# Fitting a minibinder to an MmcQ-like protein

One arginine stands out in this site: it projects from a strand of the target and pairs with two binder aspartates at once. The target is an MmcQ-like protein from Chitinophaga, and the binder is a helical miniprotein of 63 residues.

Target: MFELIKEYCLSLPAVAVKEKRNGGLYFSVYDRLFCILYQDAPQQVAFKCTPEVFHFLISRPAIVPAPQLARYHWVQLERSDVFPFSDLAMQIHAAYDMERKAGEPQVNVIPVPRSAPAIYFPTR

Starting binder: LTEEDNKRLDEINKRQGDPDAVMNIVMLYGPDVDDEELDKILGRFSESDKKVIKKYAAPVRKL

Here is the predicted structure of the unmutated complex.
């Protein structure tokens, strides 16, 4: 499981990985952290969630608020096999995509021509 | 961290324009560095901001 998830994270566009002194692999995109893989048994996994997903997941067995990261809605799996690989990869991809969007330079909303009758809505 | 500390961290994040600014700095660097090294990385922050950021960072070294 650990090697499969590691390879999945490394396949993500523009991902950076760094091994920390604590033995964790820290995955970021545009200098924004989205996933931590711990190498030492039990090979725990932490990733960022939306607030709704965070609260749902921590109510389940073997899933806890991530240490020091709970206020940012990170969860930590007490083992790497809490989810099937496909489910874990989906959660990690969602975390990656959220941070990628937040870290990309935002294209400013182009001013609407003054002749437009409706209020211009910023890009969503 | 106290409730006041967390409010201070939120204010710092707002000034950075990023609700995750302090967390990212601390998690990307904190596990590998001591307080002196972190202080250099935080060089652009005020001393009072550094104090609360380093308080948040201290437990991260034990993860």
């Amino acid at each position: 499981m650990f090697e499969l998830i590691k390879e999945y994270c490394l396949s993500l566009p523009a991902v950076a990985v760094k091994e920390k002194r604590n033995g964790g692999l820290y995955f970021s995109v545009y200098d924004r952290l989205f996933c931590i893989l711990y190498q030492d048994a039990p090979q725990q996994v932490a990733f960022k969630c939306t607030p709704e997903v965070f609260h749902f997941l921590i109510s389940r067995p073997a899933i806890v608020p991530a240490p020091q990261l709970a206020r940012y809605h990170w969860v930590q799996l007490e083992r790497s096999d809490v989810f099937p690989f496909s489910d874990l990869a989906m959660q990690i991809h969602a975390a990656y995509d959220m941070e990628r969007k937040a870290g990309e330079p935002q294209v400013n909303v182009i001013p609407v021509p003054r002749s437009a009758p409706a209020i211009y809505f910023p890009t969503r | 961290l106290t409730e006041e500390d967390n409010k201070r961290l939120d204010e710092i994040n707002k000034r950075q324009g990023d609700p995750d600014a302090v967390m990212n700095i601390v998690m990307l660097y904190g596990p590998d560095v001591d307080d002196e090294e972190l202080d250099k990385i935080l060089g652009r922050f005020s001393e009072s901001d550094k104090k609360v950021i380093k308080k948040y960072a201290a437990p991260v070294r034990k993860l």

Every structure and outcome here comes from computation, with nothing measured at the bench. Each mutant is made from the best design so far, the incumbent, and compared with it. A swap carries forward only if its mutant takes over.

## Helix 2 and its flanking loops

Q: Binder loop residue Asp32 packs against target Lys20, forms a salt bridge with it, and hydrogen-bonds to the backbone of target Arg21. Does D32R enhance predicted binding?

A: No, it reduces predicted binding. The mutant cannot be placed reliably on the target, plausibly because arginine brings positive charge to an already positive patch.

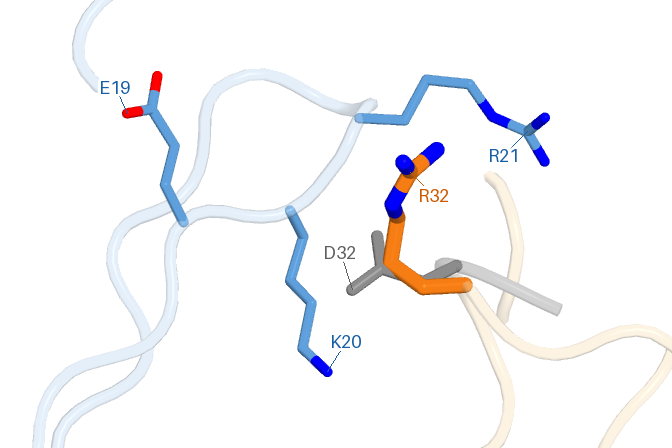
D32R, with the old side chain in gray, the new one in orange, and target Glu19, Lys20 and Arg21 in blue. In every panel, a dashed line is a polar contact in that particular model; the text goes by what most predictions agree on, which may be fewer bonds.

Q: Binder loop residue Asp20 forms salt bridges with target Arg32 and Lys48, close to the like-charged Glu99. Can D20E be regarded as beneficial?

A: No, it is predicted to be inconsequential. Glutamate keeps both bridges and touches target Tyr72, while binder Asn6 gains a hydrogen bond to target Arg71. Either acid seems to serve.

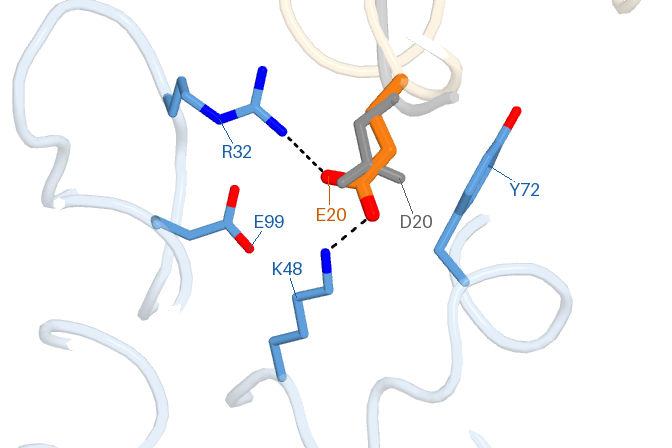
D20E among target Arg32, Lys48, Tyr72 and Glu99.

Q: In binder helix 2, Leu28 rests against target Asp31, and its backbone hydrogen-bonds to target Lys20. If L28K were made, would binding suffer?

A: No, modelled binding would hold steady. The backbone bond survives, which may explain the tolerance, though the Asp31 contact goes. Binder Asp32 gains packing against target Arg21, and binder Asn6 leaves target Arg71.

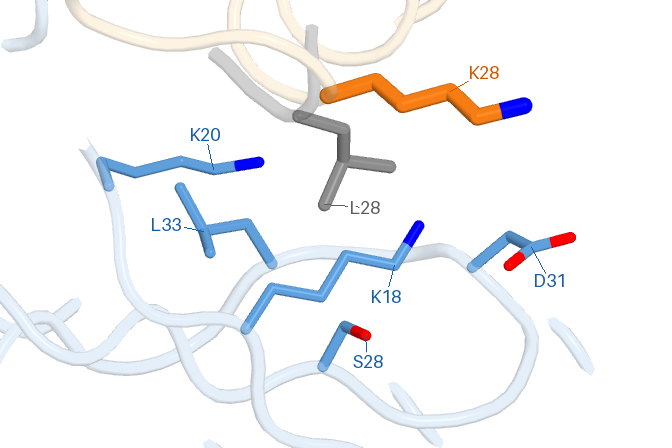
L28K with target Lys18, Lys20, Ser28, Asp31 and Leu33.

Q: Does L28V, replacing that same leucine beside target Asp31 and Lys20, enhance binding?

A: No, predicted binding falls, and no dependable arrangement emerges. Unlike leucine and lysine, valine branches right next to the backbone, which may suit this helix poorly.

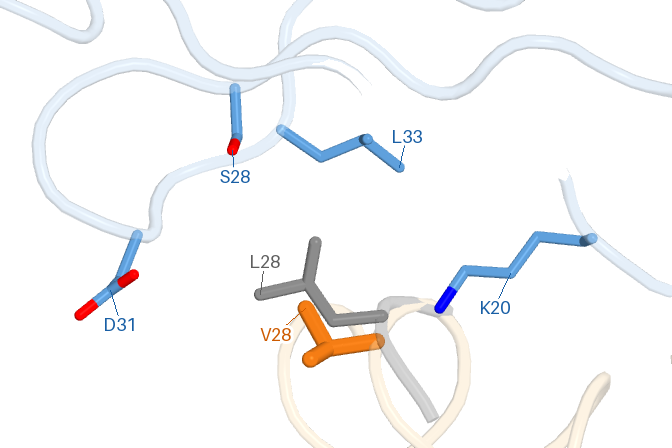
L28V with target Lys20, Ser28, Asp31 and Leu33.

Q: Met23, early in binder helix 2, lies against target Leu69 and Tyr72. Is M23A beneficial?

A: No, it makes little computed difference. Alanine keeps only the Tyr72 contact, and binder Asn24 gains a hydrogen bond to the backbone of target Asp31. Methionine's reach appears dispensable.

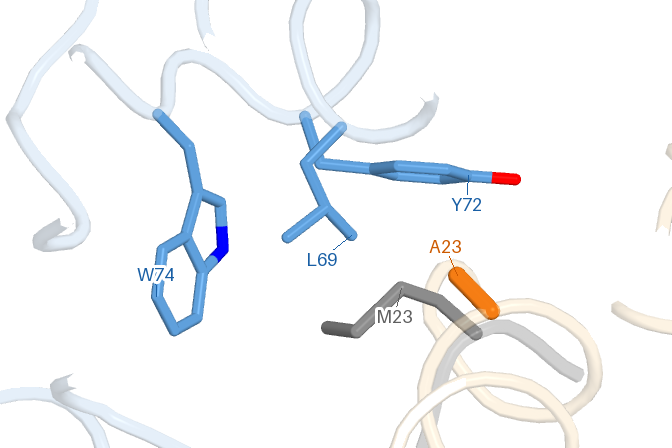
M23A beside target Leu69, Tyr72 and Trp74.

Q: If D32L replaced the binder aspartate that holds target Lys20 and Arg21, would binding suffer?

A: Yes, binding is expected to suffer, and the binder's placement becomes uncertain. Since neutral leucine loses as arginine does, repulsion cannot be the whole story. Aspartate's own polar contacts probably help.

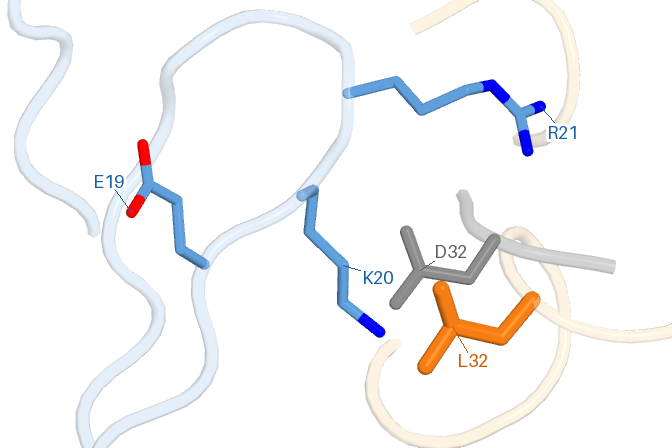
D32L near target Glu19, Lys20 and Arg21.

Q: Binder Met23 still spans target Leu69 and Tyr72. Does M23P enhance binding?

A: Yes, it greatly enhances predicted binding, and this mutant becomes the incumbent. Proline touches only Tyr72, and binder Tyr56 gains packing against target Gln68. Alanine shortens the side chain without benefit, so the likelier cause is proline's ring, which can steady the backbone near the start of a helix.

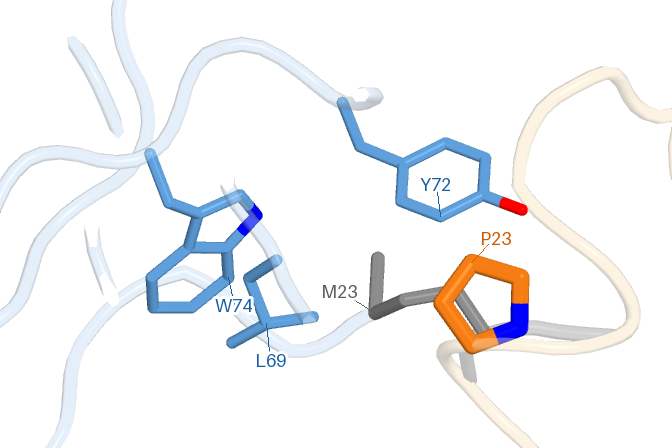
M23P beside target Leu69, Tyr72 and Trp74.

Q: Binder Asp20 still bridges target Arg32 and Lys48 near Glu99. Can D20L be counted as beneficial?

A: No, it is predicted to be strongly detrimental. Leucine leans on target Lys48 and Tyr72, but both salt bridges vanish. Removing the repulsion from Glu99 apparently cannot repay that loss.

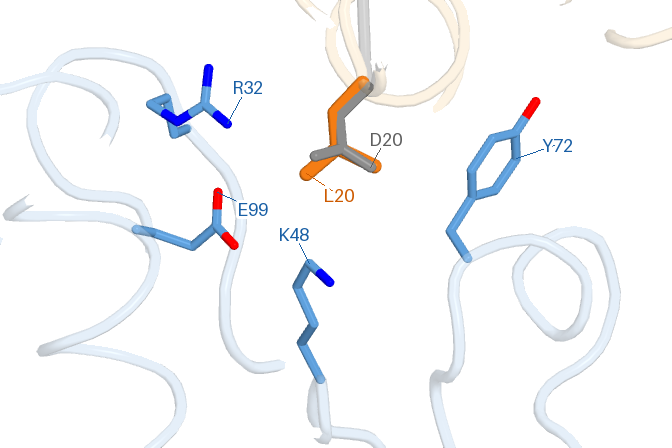
D20L among target Arg32, Lys48, Tyr72 and Glu99.

Q: If D20I replaced the same doubly bridged aspartate, would binding suffer?

A: Yes, modelled binding would suffer badly. Isoleucine touches target Arg32 and Tyr72 but forms neither bridge. Binder Tyr56 loses Tyr72, while binder Asn24 gains a hydrogen bond to the backbone of target Asp31. Taken with glutamate and leucine, this suggests the position needs negative charge.

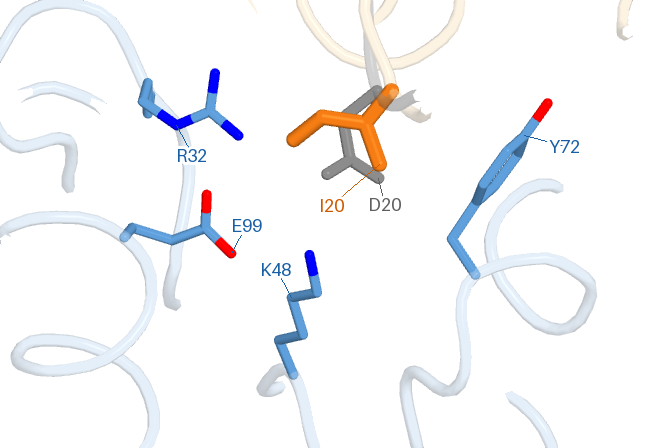
D20I among target Arg32, Lys48, Tyr72 and Glu99.

Q: Pro31, in the binder loop after helix 2, nestles against target Lys20 and Tyr26. Does P31H enhance binding?

A: No, it reduces predicted binding. Histidine keeps both contacts and hydrogen-bonds to Tyr26, and binder Asn24, Met27 and Leu28 gain packing. However, binder Asp32 loses both its packing and its salt bridge with Lys20, and binder Val60 leaves target Gln68. Those losses may outweigh the gains.

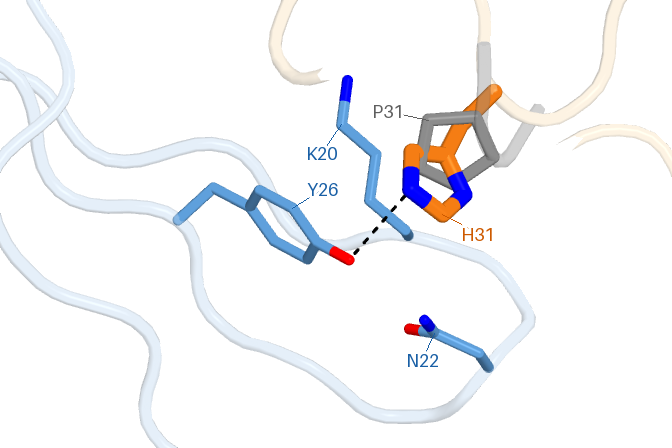
P31H with target Lys20, Asn22 and Tyr26.

Q: Binder loop residue Asp18 supplies the other salt bridge to target Arg32. Is D18E beneficial?

A: No, it is computed to be detrimental. The bridge remains, but the binder shifts on the target, perhaps to accommodate the extra carbon. A swap tolerated at binder position 20 carries a cost here.

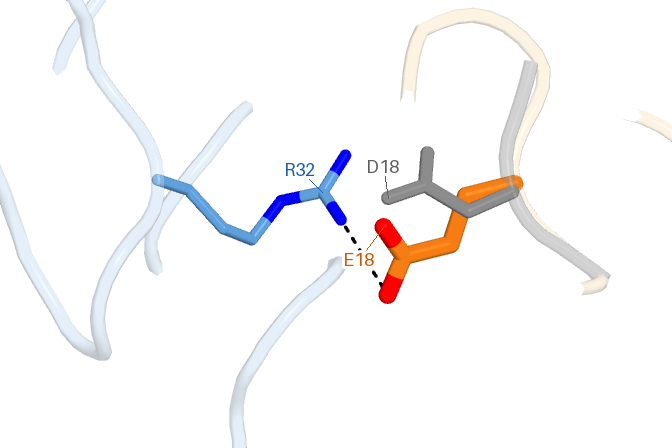
D18E with target Arg32, the old binder overlaid on the new pose.

## Helix 4, the tail and the loop facing target Tyr26

Q: The binder's terminal residue, Leu63, rests on target Pro67. If L63Y were made, would binding suffer?

A: Yes, predicted binding would drop sharply. Tyrosine finds no lasting contact with the target. Its broad ring may not fit where leucine does, though one lost contact hardly explains so large a drop.

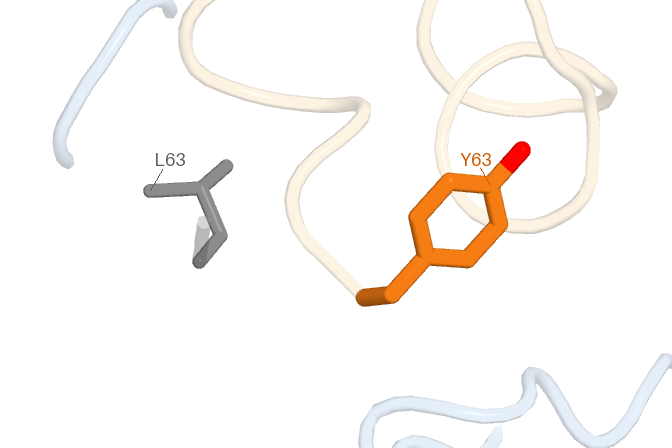
L63Y, with the old binder overlaid on the new pose and no target residue close enough to draw.

Q: Binder Pro31 remains against target Lys20 and Tyr26. Does P31M enhance binding?

A: Yes, it enhances predicted binding and joins M23P in the incumbent. Methionine keeps both contacts. Binder Asn24 and Leu28 gain packing against target Arg32 and Ser28 respectively, and the backbone of binder Met27 hydrogen-bonds to Lys20. Binder Leu63 leaves target Pro67, and binder Asp32 loses its salt bridge but, unlike in the histidine mutant, stays against Lys20. A flexible, nonpolar chain may fit this spot better than a polar ring.

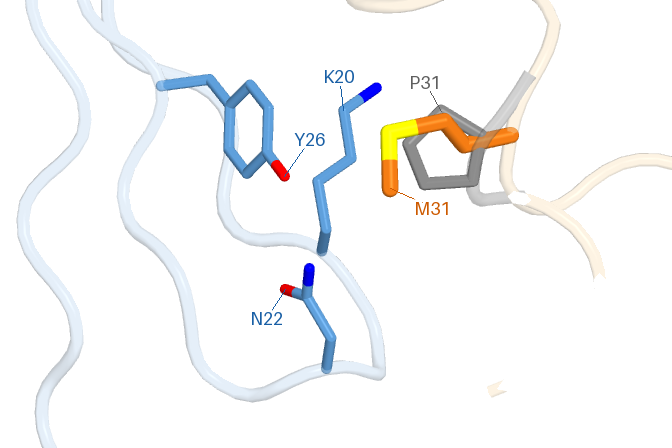
P31M with target Lys20, Asn22 and Tyr26, the old binder overlaid on the new pose.

Q: Pro59, in binder helix 4, touches target Gln68. Can P59F be regarded as beneficial?

A: Yes, it is predicted to be beneficial, and the incumbent becomes M23P/P31M/P59F. Phenylalanine stays against Gln68, and binder Leu63 settles onto target Pro67 and Gln68. In exchange, binder Met27 and Tyr29 lose packing against target Tyr26 and Asp31 respectively, and the backbone of binder Tyr56 loses a hydrogen bond to Gln68. A broader side chain or a more regular helix could explain the gain.

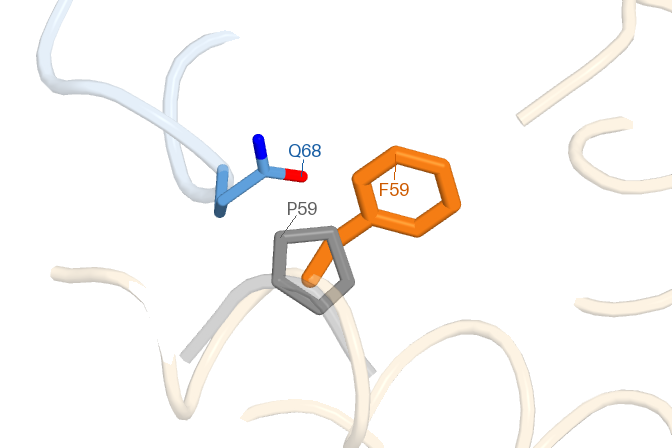
P59F beside target Gln68.

## Helix 1

Q: Asp10, in binder helix 1, forms a salt bridge with target Arg71. If D10Y were made, would binding suffer?

A: No, modelled binding would hold steady, so the incumbent stays. Tyrosine only grazes Arg71, while binder Tyr29 regains its packing against target Asp31. This bridge appears to contribute little.

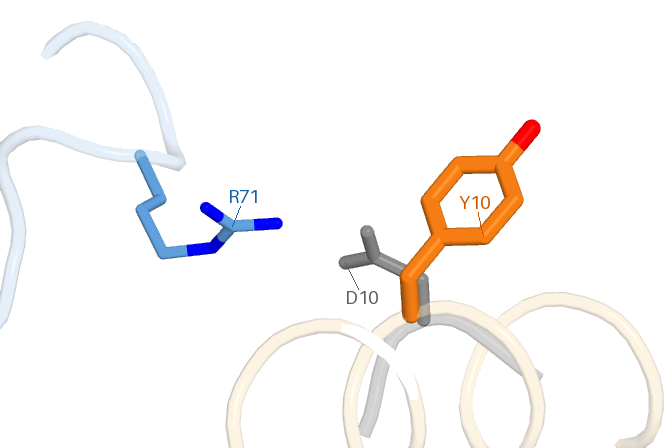
D10Y beside target Arg71.

Q: Asn13, in the same binder helix, just brushes target Tyr72. Does N13F enhance binding?

A: No, it greatly reduces predicted binding, leaving no trustworthy placement and so no contacts to explain why. The bulky ring might crowd Tyr72 or the binder's own fold.

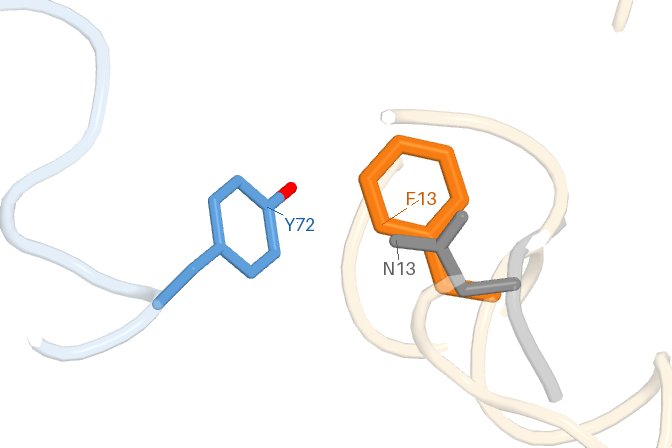
N13F beside target Tyr72.

## The whole interface

The best design is M23P/P31M/P59F. It has a confidently modelled interface and is predicted to bind far better than the starting binder.

Final binder: LTEEDNKRLDEINKRQGDPDAVPNIVMLYGMDVDDEELDKILGRFSESDKKVIKKYAAFVRKL

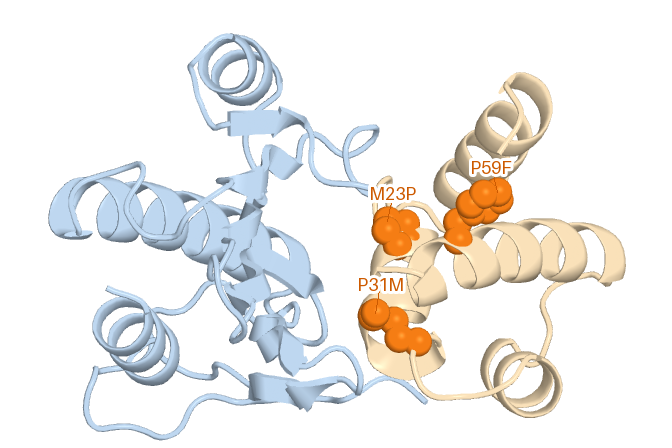
The final complex, with the target in pale blue, the binder in pale orange and the M23P/P31M/P59F side chains as orange spheres.

The predictions favor a pair of binder acids around target Arg32: aspartate at position 18, and aspartate or glutamate at 20, which also reaches target Lys48. They also favor aspartate at binder position 32, where it holds the backbone of target Arg21 even after its salt bridge is gone.

Around these polar anchors, the binder fares best with proline at 23 against target Tyr72, methionine at 31 against target Lys20 and Tyr26, and phenylalanine at 59 with leucine at 63 over target Pro67 and Gln68. Binder position 28 accepts leucine or lysine, and position 10 aspartate or tyrosine.

On the binder, the predictions argue against nonpolar side chains at 20, a longer acid at 18, valine at 28, histidine at 31, arginine or leucine at 32, phenylalanine at 13 and tyrosine at 63.